The target is a peptidase M24 domain-containing protein from Alphaproteobacteria.

Target sequence: MSALEAETWELEKAAQAAAFAAVRPGVPCEEVDAAARDVLTAAGLGPDYTLPGLPHRTGHGIGLSIHEPAYLVRGDTTPLQPGMCFSNEPMIVHPERFGVRLEDHFHVTETGAAWFTEPQTALERPFA

Starting minibinder sequence: RKRPPIPKNGPSLTIIEWPGPDDFVERIAFRDAAGRRWLRIARYPRSAKSEDDALEIEDELLP

Predicted structure:
Amino acid sequence: MSALEAETWELEKAAQAAAFAAVRPGVPCEEVDAAARDVLTAAGLGPDYTLPGLPHRTGHGIGLSIHEPAYLVRGDTTPLQPGMCFSNEPMIVHPERFGVRLEDHFHVTETGAAWFTEPQTALERPFA
Amino acid sequence: RKRPPIPKNGPSLTIIEWPGPDDFVERIAFRDAAGRRWLRIARYPRSAKSEDDALEIEDELLP
Repeated sequence: MSALEAETWELEKAAQAAAFAAVRPGVPCEEVDAAARDVLTAAGLGPDYTLPGLPHRTGHGIGLSIHEPAYLVRGDTTPLQPGMCFSNEPMIVHPERFGVRLEDHFHVTETGAAWFTEPQTALERPFA
Repeated sequence: RKRPPIPKNGPSLTIIEWPGPDDFVERIAFRDAAGRRWLRIARYPRSAKSEDDALEIEDELLP
């Protein structure tokens, strides 16, 4: 694993964790995306949608109504409510080199968020 | 033989690589509906629009 691959994997885990930590009832979905995106900006990636960086939404709603699902994306002001479920999957891309996307799922609780399964941060050799 | 579907809402890790100018490779670690772990390695032309455009797909069951 190259130094850039190792750094990017640590940033991927940190961005996913930051999104999760931002979740609580009443928070607009876009702020969850911003939390992940800010981690990358602080590390010198991006900003915004510029590559290398996070070119897509951080996640999307799961099992939502027959209407539009909510998205963890800039511009989605839907307030988080207990019982809502989302993917948490920021994708970091270094053009023409590699990209990484760690995807895990959470639900909103009365006070924050809970994972459906422990995040996959212990996966061996993601770049093997 | 049947390929296990990747659950839309299941945990996964995807690595994307560009080994040359004509294609890209996705390596996807995921769990199937039975909870078994897989590594899928799929090679696509750069023009690919969907999974149906894969040039090669290999699945390996992980411990």

All structures and outcomes here are computed by a structure prediction model rather than measured, and real binding may differ.

## Variant 1: Arg46Pro

The swap Arg46Pro is predicted to weaken binding. Arg46 sits in a binder loop and forms a salt bridge with the target's Glu96, whereas proline, short and uncharged, finds no lasting partner. Losing the charge pair is the likely cost, though proline also restricts the backbone. The starting design remains the parent sequence, the best so far and the basis for the next swap.

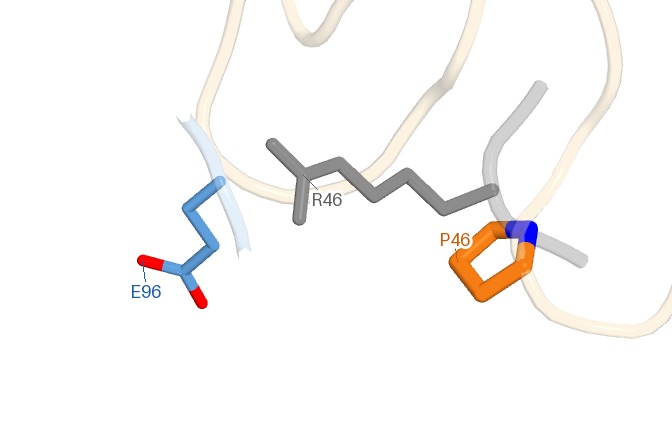
Arg46Pro is shown with target Glu96, with the old side chain in gray, the new one in orange and target residues in blue. Only one of the repeated predictions is pictured each time, with dashes for its possible hydrogen bonds; some don't hold up in repeat predictions, and the text doesn't count them.

## Variant 2: Glu17Pro/Arg37Gly

With Glu17Pro/Arg37Gly, the modelled interface deteriorates sharply, and the binder can no longer be placed reliably. Glu17, in the binder's first strand, lies near the like-charged target Glu5, while Arg37, in the third, only grazes target Leu123. Removing a repulsion might help, but proline and glycine both tend to disfavor strands, so either could be undermining the binder's sheet.

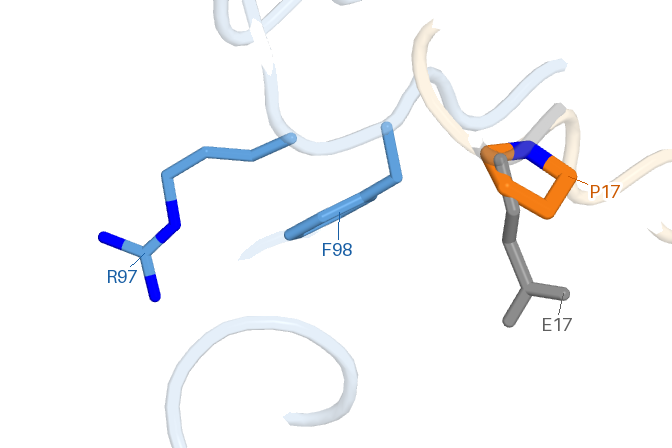
Glu17Pro is shown with target Arg97 and Phe98.

## Variant 3: Gly10Gln/Ser12Asn/Arg46Asn

The Gly10Gln/Ser12Asn/Arg46Asn variant is predicted to bind more weakly. Gln10, like the loop glycine before it, just brushes target Glu103 and His105. In the first strand, Asn12 keeps serine's hydrogen bonds to target Glu103 and Gln120 and adds some packing against Glu103. The visible loss is again the salt bridge to target Glu96, which makes Arg46Asn the leading suspect, although the other swaps may contribute.

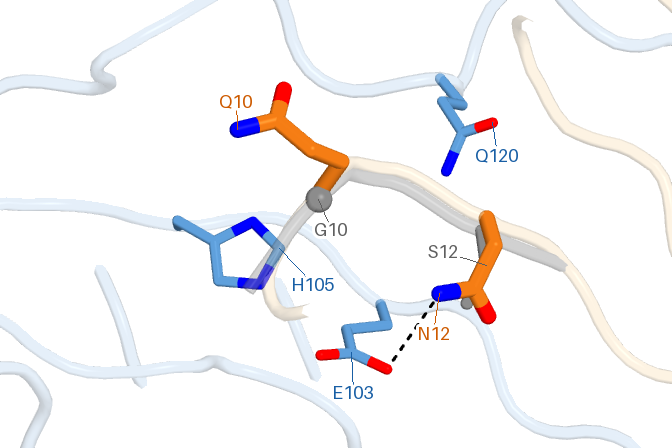
Ser12Asn and Gly10Gln are shown with target Glu103, His105 and Gln120.

## Variant 4: Ser12Thr

Ser12Thr is predicted to strengthen binding. Threonine preserves the backbone pairing and the additional hydrogen bond with target Glu103. The backbone hydrogen bond to target Gln120 drops out, and the binder's Ala29 comes to rest against target Leu123. That exchange hardly explains the gain; more plausibly, threonine keeps the hydroxyl while its branched side chain favors the extended strand conformation. This variant becomes the parent sequence.

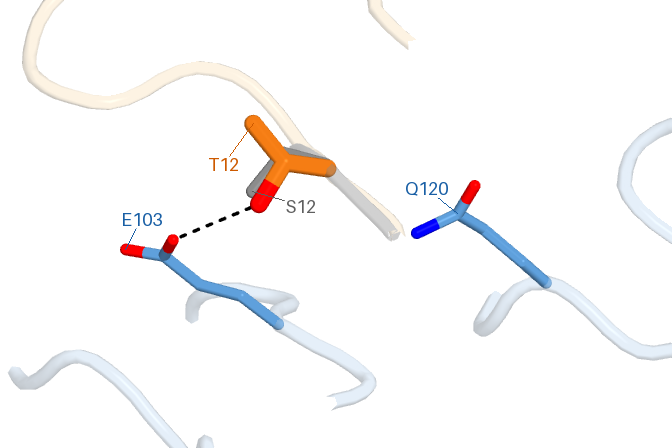
Ser12Thr is shown with target Glu103 and Gln120.

## Variant 5: Asn9Ile

Asn9Ile leaves predicted binding essentially unchanged. In the loop before the binder's first strand, Asn9 leans on target Ile62 and makes a backbone hydrogen bond to target His105. Isoleucine gives up that bond but lies against His105 and target Phe116 as well as Ile62. The added nonpolar contact seems to offset the loss, and the parent sequence keeps Asn9.

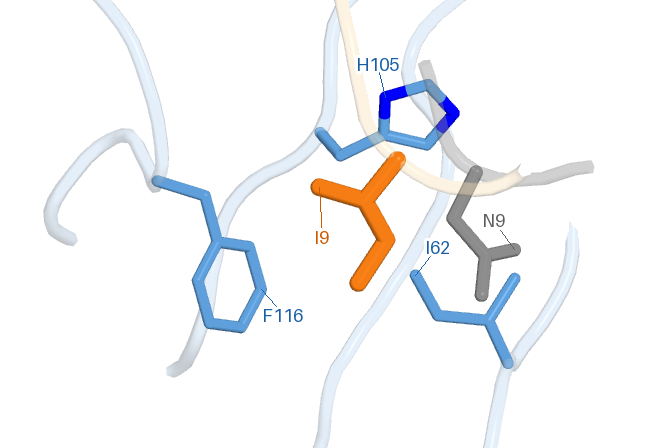
Asn9Ile is shown with target Ile62, His105 and Phe116.

## Variant 6: Pro11Leu/Ile15Phe/Arg27Lys

Together, Pro11Leu/Ile15Phe/Arg27Lys are predicted to destabilize the complex severely, leaving no trustworthy binding mode. In the parent sequence, Pro11 meets target Gln120 just ahead of the first strand, Ile15 nestles against target Val100 and Phe127, and Arg27 has no steady partner. Leucine may loosen the approach to the strand, or phenylalanine may crowd the hydrophobic patch; the effects cannot be separated.

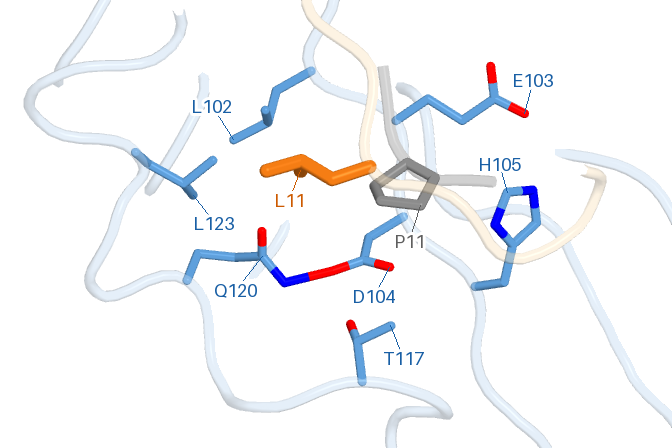
Pro11Leu is shown with nearby target residues, including His105, Thr117 and Gln120.

## Variant 7: Ile16Thr

The modelled interface is about as good with Ile16Thr as without it. Threonine retains the first strand's backbone pairing with target Gly99 but loses isoleucine's packing against Gly99 and target Met91. Binder Ala29 also leaves target Leu123. The backbone bond appears to matter more here than the hydrophobic contact, but with nothing gained, Ile16 stays.

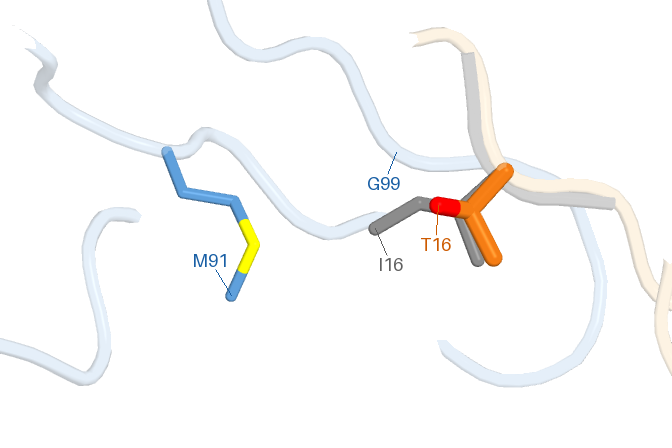
Ile16Thr is shown with target Met91 and Gly99.

## Variant 8: Asn9Gly/Thr14Asn

Asn9Gly/Thr14Asn is predicted to diminish binding drastically, and the model finds no convincing placement for the binder. Asn9 normally contacts target Ile62 and His105, while Thr14, midway along the first strand, pairs its backbone with target Arg101 and lies against that residue. Glycine makes the loop more flexible, and asparagine is a poorer strand former than threonine, so either could disturb the pairing.

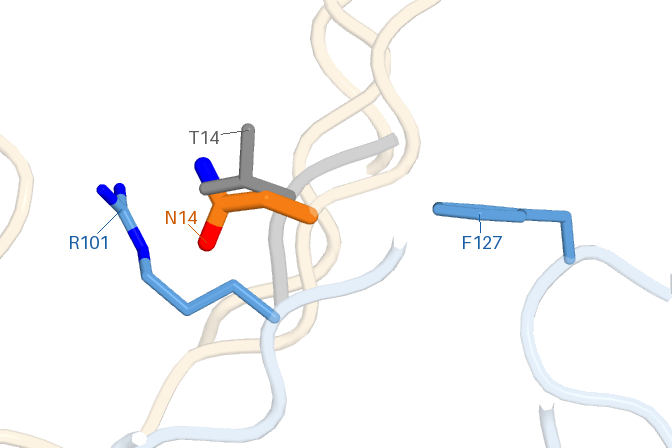
Thr14Asn is shown with target Arg101 and Phe127.

## Variant 9: Ala29Met

Swapping Ala29Met makes little difference to predicted binding. Alanine, on the binder's second strand, touches target Leu123, but the longer methionine settles on no target residue. That small hydrophobic contact looks dispensable, and the parent sequence is unchanged.

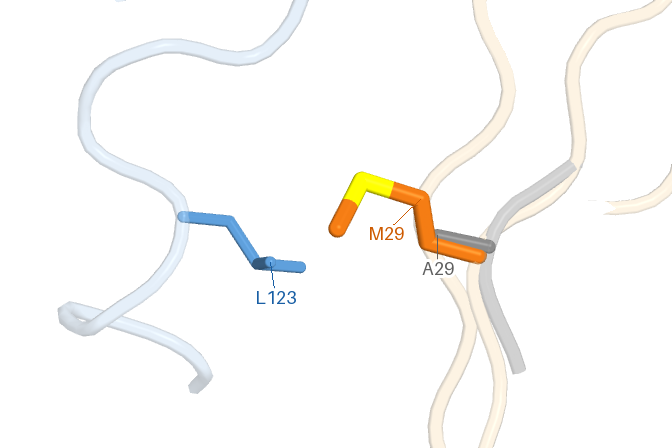
Ala29Met is shown with target Leu123.

## Variant 10: Leu13Met/Ile16Val

The Leu13Met/Ile16Val variant is predicted to bind much more weakly. Met13, in the first strand, reaches the same hydrophobic cluster as leucine: target Trp9, Leu102, Leu123 and Pro126. Val16 keeps the contact with target Met91 and the backbone bond to target Gly99, though it packs less against Gly99, and binder Pro11 shifts from target Gln120 to Thr117. These modest changes do not explain so large a drop. Since position 16 tolerates threonine, a poorer fit of the flexible methionine is a reasonable guess.

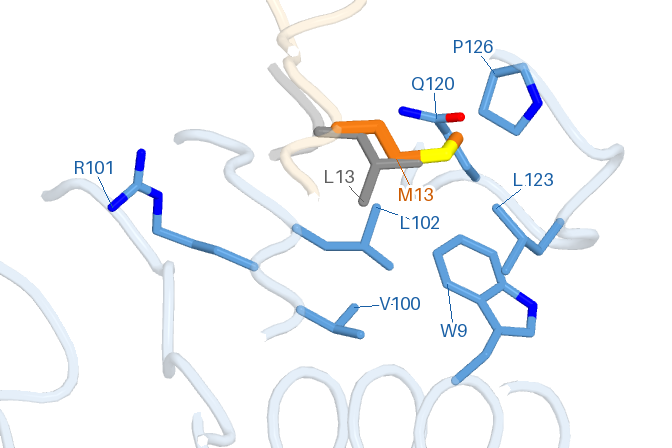
Leu13Met is shown with nearby target residues, including Trp9, Leu102, Leu123 and Pro126.

## Variant 11: Asn9Thr/Trp18Phe/Ala34Asp

With Asn9Thr/Trp18Phe/Ala34Asp, the modelled interface improves. Thr9 keeps the backbone bond to target His105 and adds packing against His105 and target Phe116, while binder Lys8 takes over the contact with target Ile62. Just past the first strand, Phe18 retains tryptophan's contacts with target Glu96, Arg97 and Phe98 and also reaches Val93, suggesting that the smaller ring seats better. Loop position 34 stays clear of the target.

Elsewhere, binder Glu26 gains a salt bridge with target Arg101, and binder Pro11 leaves target Gln120. No swap can be credited alone, and all three enter the parent sequence.

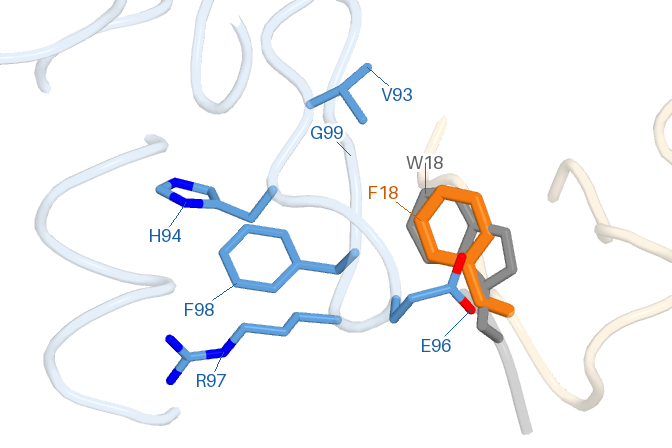
Trp18Phe is shown with nearby target residues, including Val93, Glu96, Arg97 and Phe98.

## Variant 12: Phe18Met/Arg31Asn

Phe18Met/Arg31Asn is predicted to weaken binding substantially. Met18 still touches target Glu96 and Phe98 but misses Val93 and Arg97, perhaps for lack of a broad, flat ring. Binder Lys8 and Thr9 lose their packing too, although Pro11 and Thr12 regain target Gln120. Position 31, in the second strand, has no lasting target contact with either residue, but an effect on the binder's fold remains possible.

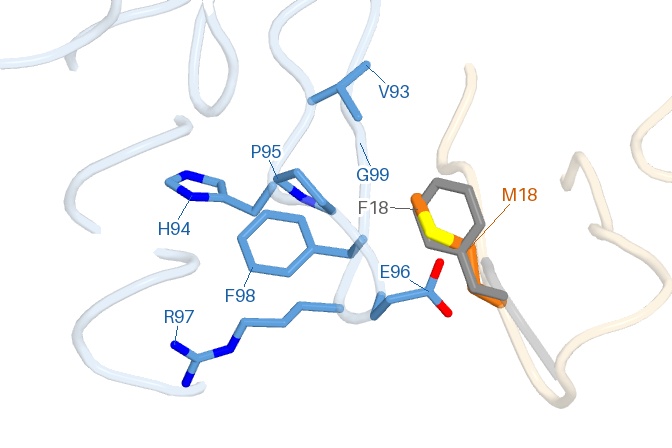
Phe18Met is shown with nearby target residues, including Val93, Glu96, Arg97 and Phe98.

## Variant 13: Thr12Ser/Phe18Trp

Restoring two starting residues with Thr12Ser/Phe18Trp is predicted to destabilize the complex markedly. Ser12 keeps only its backbone pairing with target Glu103, and Trp18 loses target Val93. The binder shifts: its Ile15 and Ala29 pick up target Phe98 and Phe127, respectively, while its Lys8 and Thr9 lose their packing. This fits the earlier preference for Thr12, but leaves the share due to position 18 uncertain.

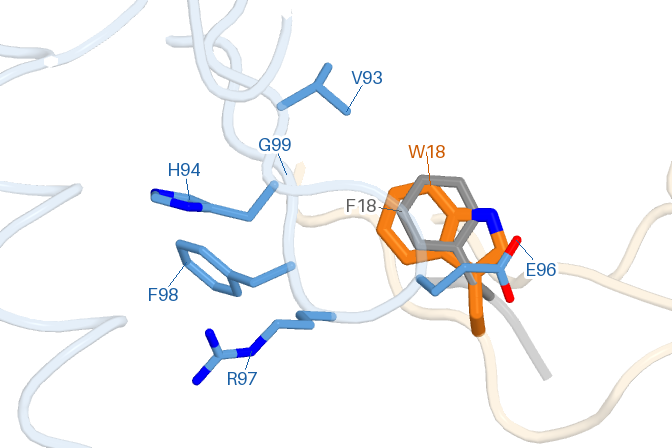
Phe18Trp is shown with nearby target residues, including Val93, Glu96, Arg97 and Phe98.

## Variant 14: Lys8Gln/Ala29Lys

The pair Lys8Gln/Ala29Lys is predicted to boost binding. Gln8 keeps the loop against target Ile62 and adds a backbone hydrogen bond to target His105. Where Ala29 now only skims target Leu123, lysine hydrogen-bonds to the backbone of target Ala128, a polar interaction that the side chains of alanine and methionine cannot offer. Binder Pro11 and Thr12 also recover their contacts with target Gln120. Either swap may drive the gain, and both are carried into the parent sequence.

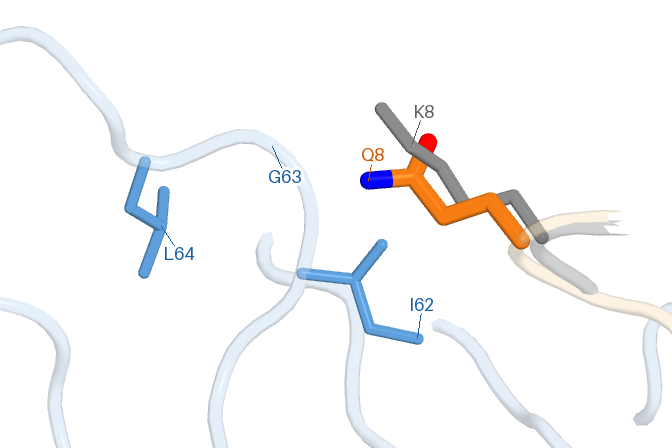
Lys8Gln is shown with target Ile62, Gly63 and Leu64.

## Variant 15: Leu13Arg

Leu13Arg is predicted to diminish binding greatly. Arginine makes a salt bridge with target Asp104, hydrogen-bonds to the backbone of target Glu103 and Pro126, and touches Gln120 and Phe127, but it abandons leucine's contacts with target Trp9 and Leu123. Binder Gln8 and Thr9 also lose their bonds to target His105, and Gln8 leaves Ile62. The new polar contacts apparently cannot repay putting a charge in a hydrophobic site and unsettling the nearby loop.

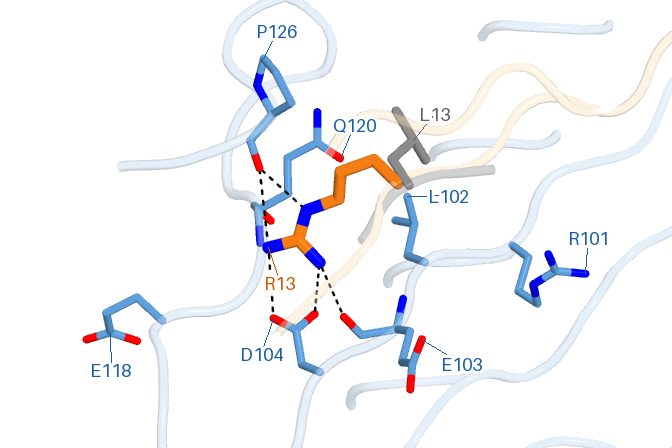
Leu13Arg is shown with nearby target residues, including Leu102, Glu103, Asp104 and Pro126.

## Variant 16: Thr12Glu/Phe18Met/Arg46Phe

Under Thr12Glu/Phe18Met/Arg46Phe, the modelled interface deteriorates badly, and the binder's position becomes uncertain. Glutamate replaces a hydrogen-bonding partner of target Glu103 with a like charge, methionine removes the ring that lies against target Val93 and Glu96 to Phe98, and phenylalanine cannot form the salt bridge with Glu96. Each is a plausible liability, and they may compound.

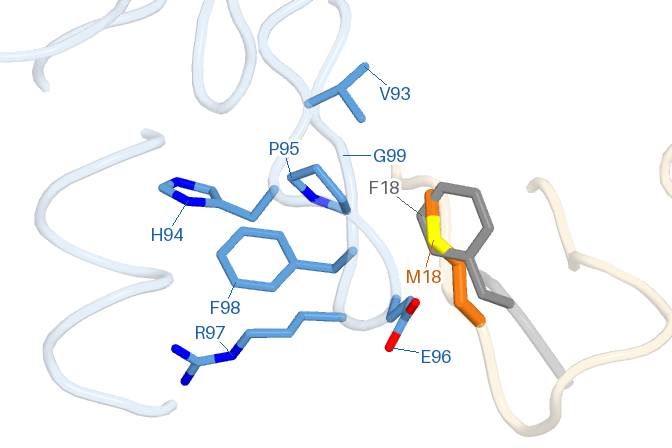
Phe18Met is shown with nearby target residues, including Val93, Glu96, Arg97 and Phe98.

## Variant 17: Thr12Asn/Leu13Ser/Ile15Pro

The Thr12Asn/Leu13Ser/Ile15Pro variant is predicted to bind far more weakly, with no dependable model of the complex. All three swaps fall in the first strand. Asparagine replaces the threonine bonded to target Glu103 and Gln120, serine is too small and polar to fill leucine's hydrophobic site, and proline replaces the isoleucine resting on target Val100, Pro126 and Phe127. Proline also lacks a backbone NH, so the strand itself may be compromised.

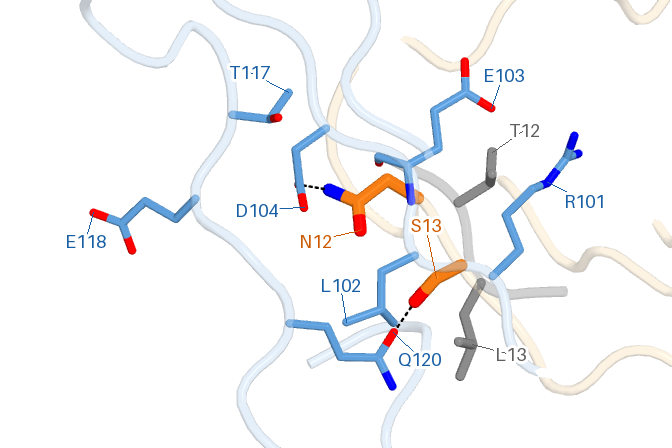
Leu13Ser and Thr12Asn are shown with nearby target residues, including Leu102, Glu103 and Gln120.

## Variant 18: Gln8Asn/Leu13His/Glu26Lys

Gln8Asn/Leu13His/Glu26Lys is predicted to weaken binding considerably. The shorter Asn8 loses target Ile62 and only glances off target His105. His13 keeps target Trp9, Leu102 and Pro126 but not Leu123, and Lys26 turns the second strand's salt bridge with target Arg101 into a like-charge encounter. Binder Thr14 trades packing for a hydrogen bond at Arg101, and binder Ile15 slips off target Val100 and Pro126. The damage is probably shared, and the parent sequence stands.

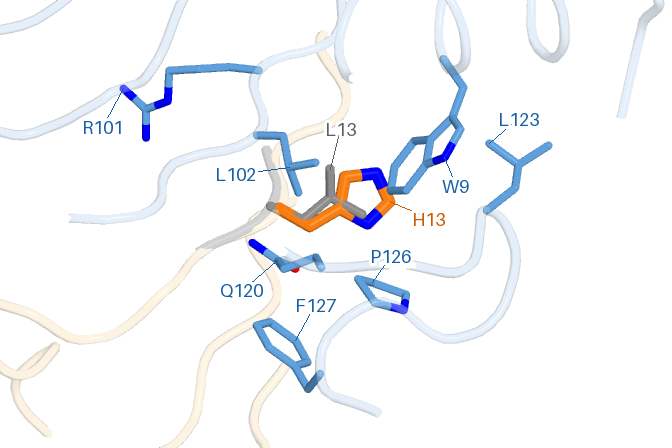
Leu13His is shown with nearby target residues, including Trp9, Leu102, Leu123 and Pro126.

## What this target wants from a binder

The best design is variant 14, which carries Lys8Gln/Asn9Thr/Ser12Thr/Trp18Phe/Ala29Lys/Ala34Asp. Its interface is confidently modelled, and it is predicted to bind much more tightly than the starting design.

Final sequence: RKRPPIPQTGPTLTIIEFPGPDDFVERIKFRDADGRRWLRIARYPRSAKSEDDALEIEDELLP

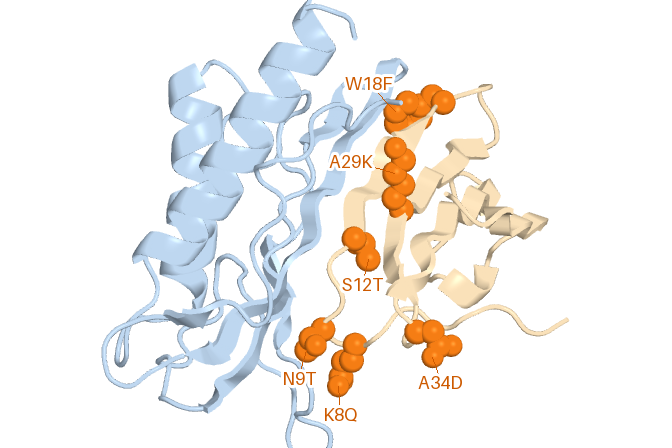
The whole final complex is shown with the target in pale blue, the binder in pale orange and the side chains that differ from the start as orange spheres.

The predictions favor a binder strand that pairs with the target's backbone, with binder positions 12, 14 and 16 opposite target Glu103, Arg101 and Gly99. Threonine is preferred to serine at 12, and position 16 accepts isoleucine or threonine. Between these, Leu13 and Ile15 supply branched hydrophobic side chains to the target surface formed by Trp9, Val100, Leu102, Leu123, Pro126 and Phe127. Every variant replacing Leu13 fares much worse, though only arginine is tested alone.

Around that strand, the models favor binder Phe18 against target Val93 and Glu96 to Phe98, Gln8 and Thr9 with backbone bonds to target His105, and Lys29 reaching the backbone of target Ala128, although each arrives alongside other swaps. They also favor complementary charges, with binder Arg46 facing target Glu96 and binder Glu26 facing target Arg101.

The predictions argue against a charged or polar residue at binder position 13 and against losing Arg46. More tentatively, since the evidence comes from combined swaps, they disfavor proline or glycine in the strands, methionine at 18, and like charges beside target Arg101 or Glu103.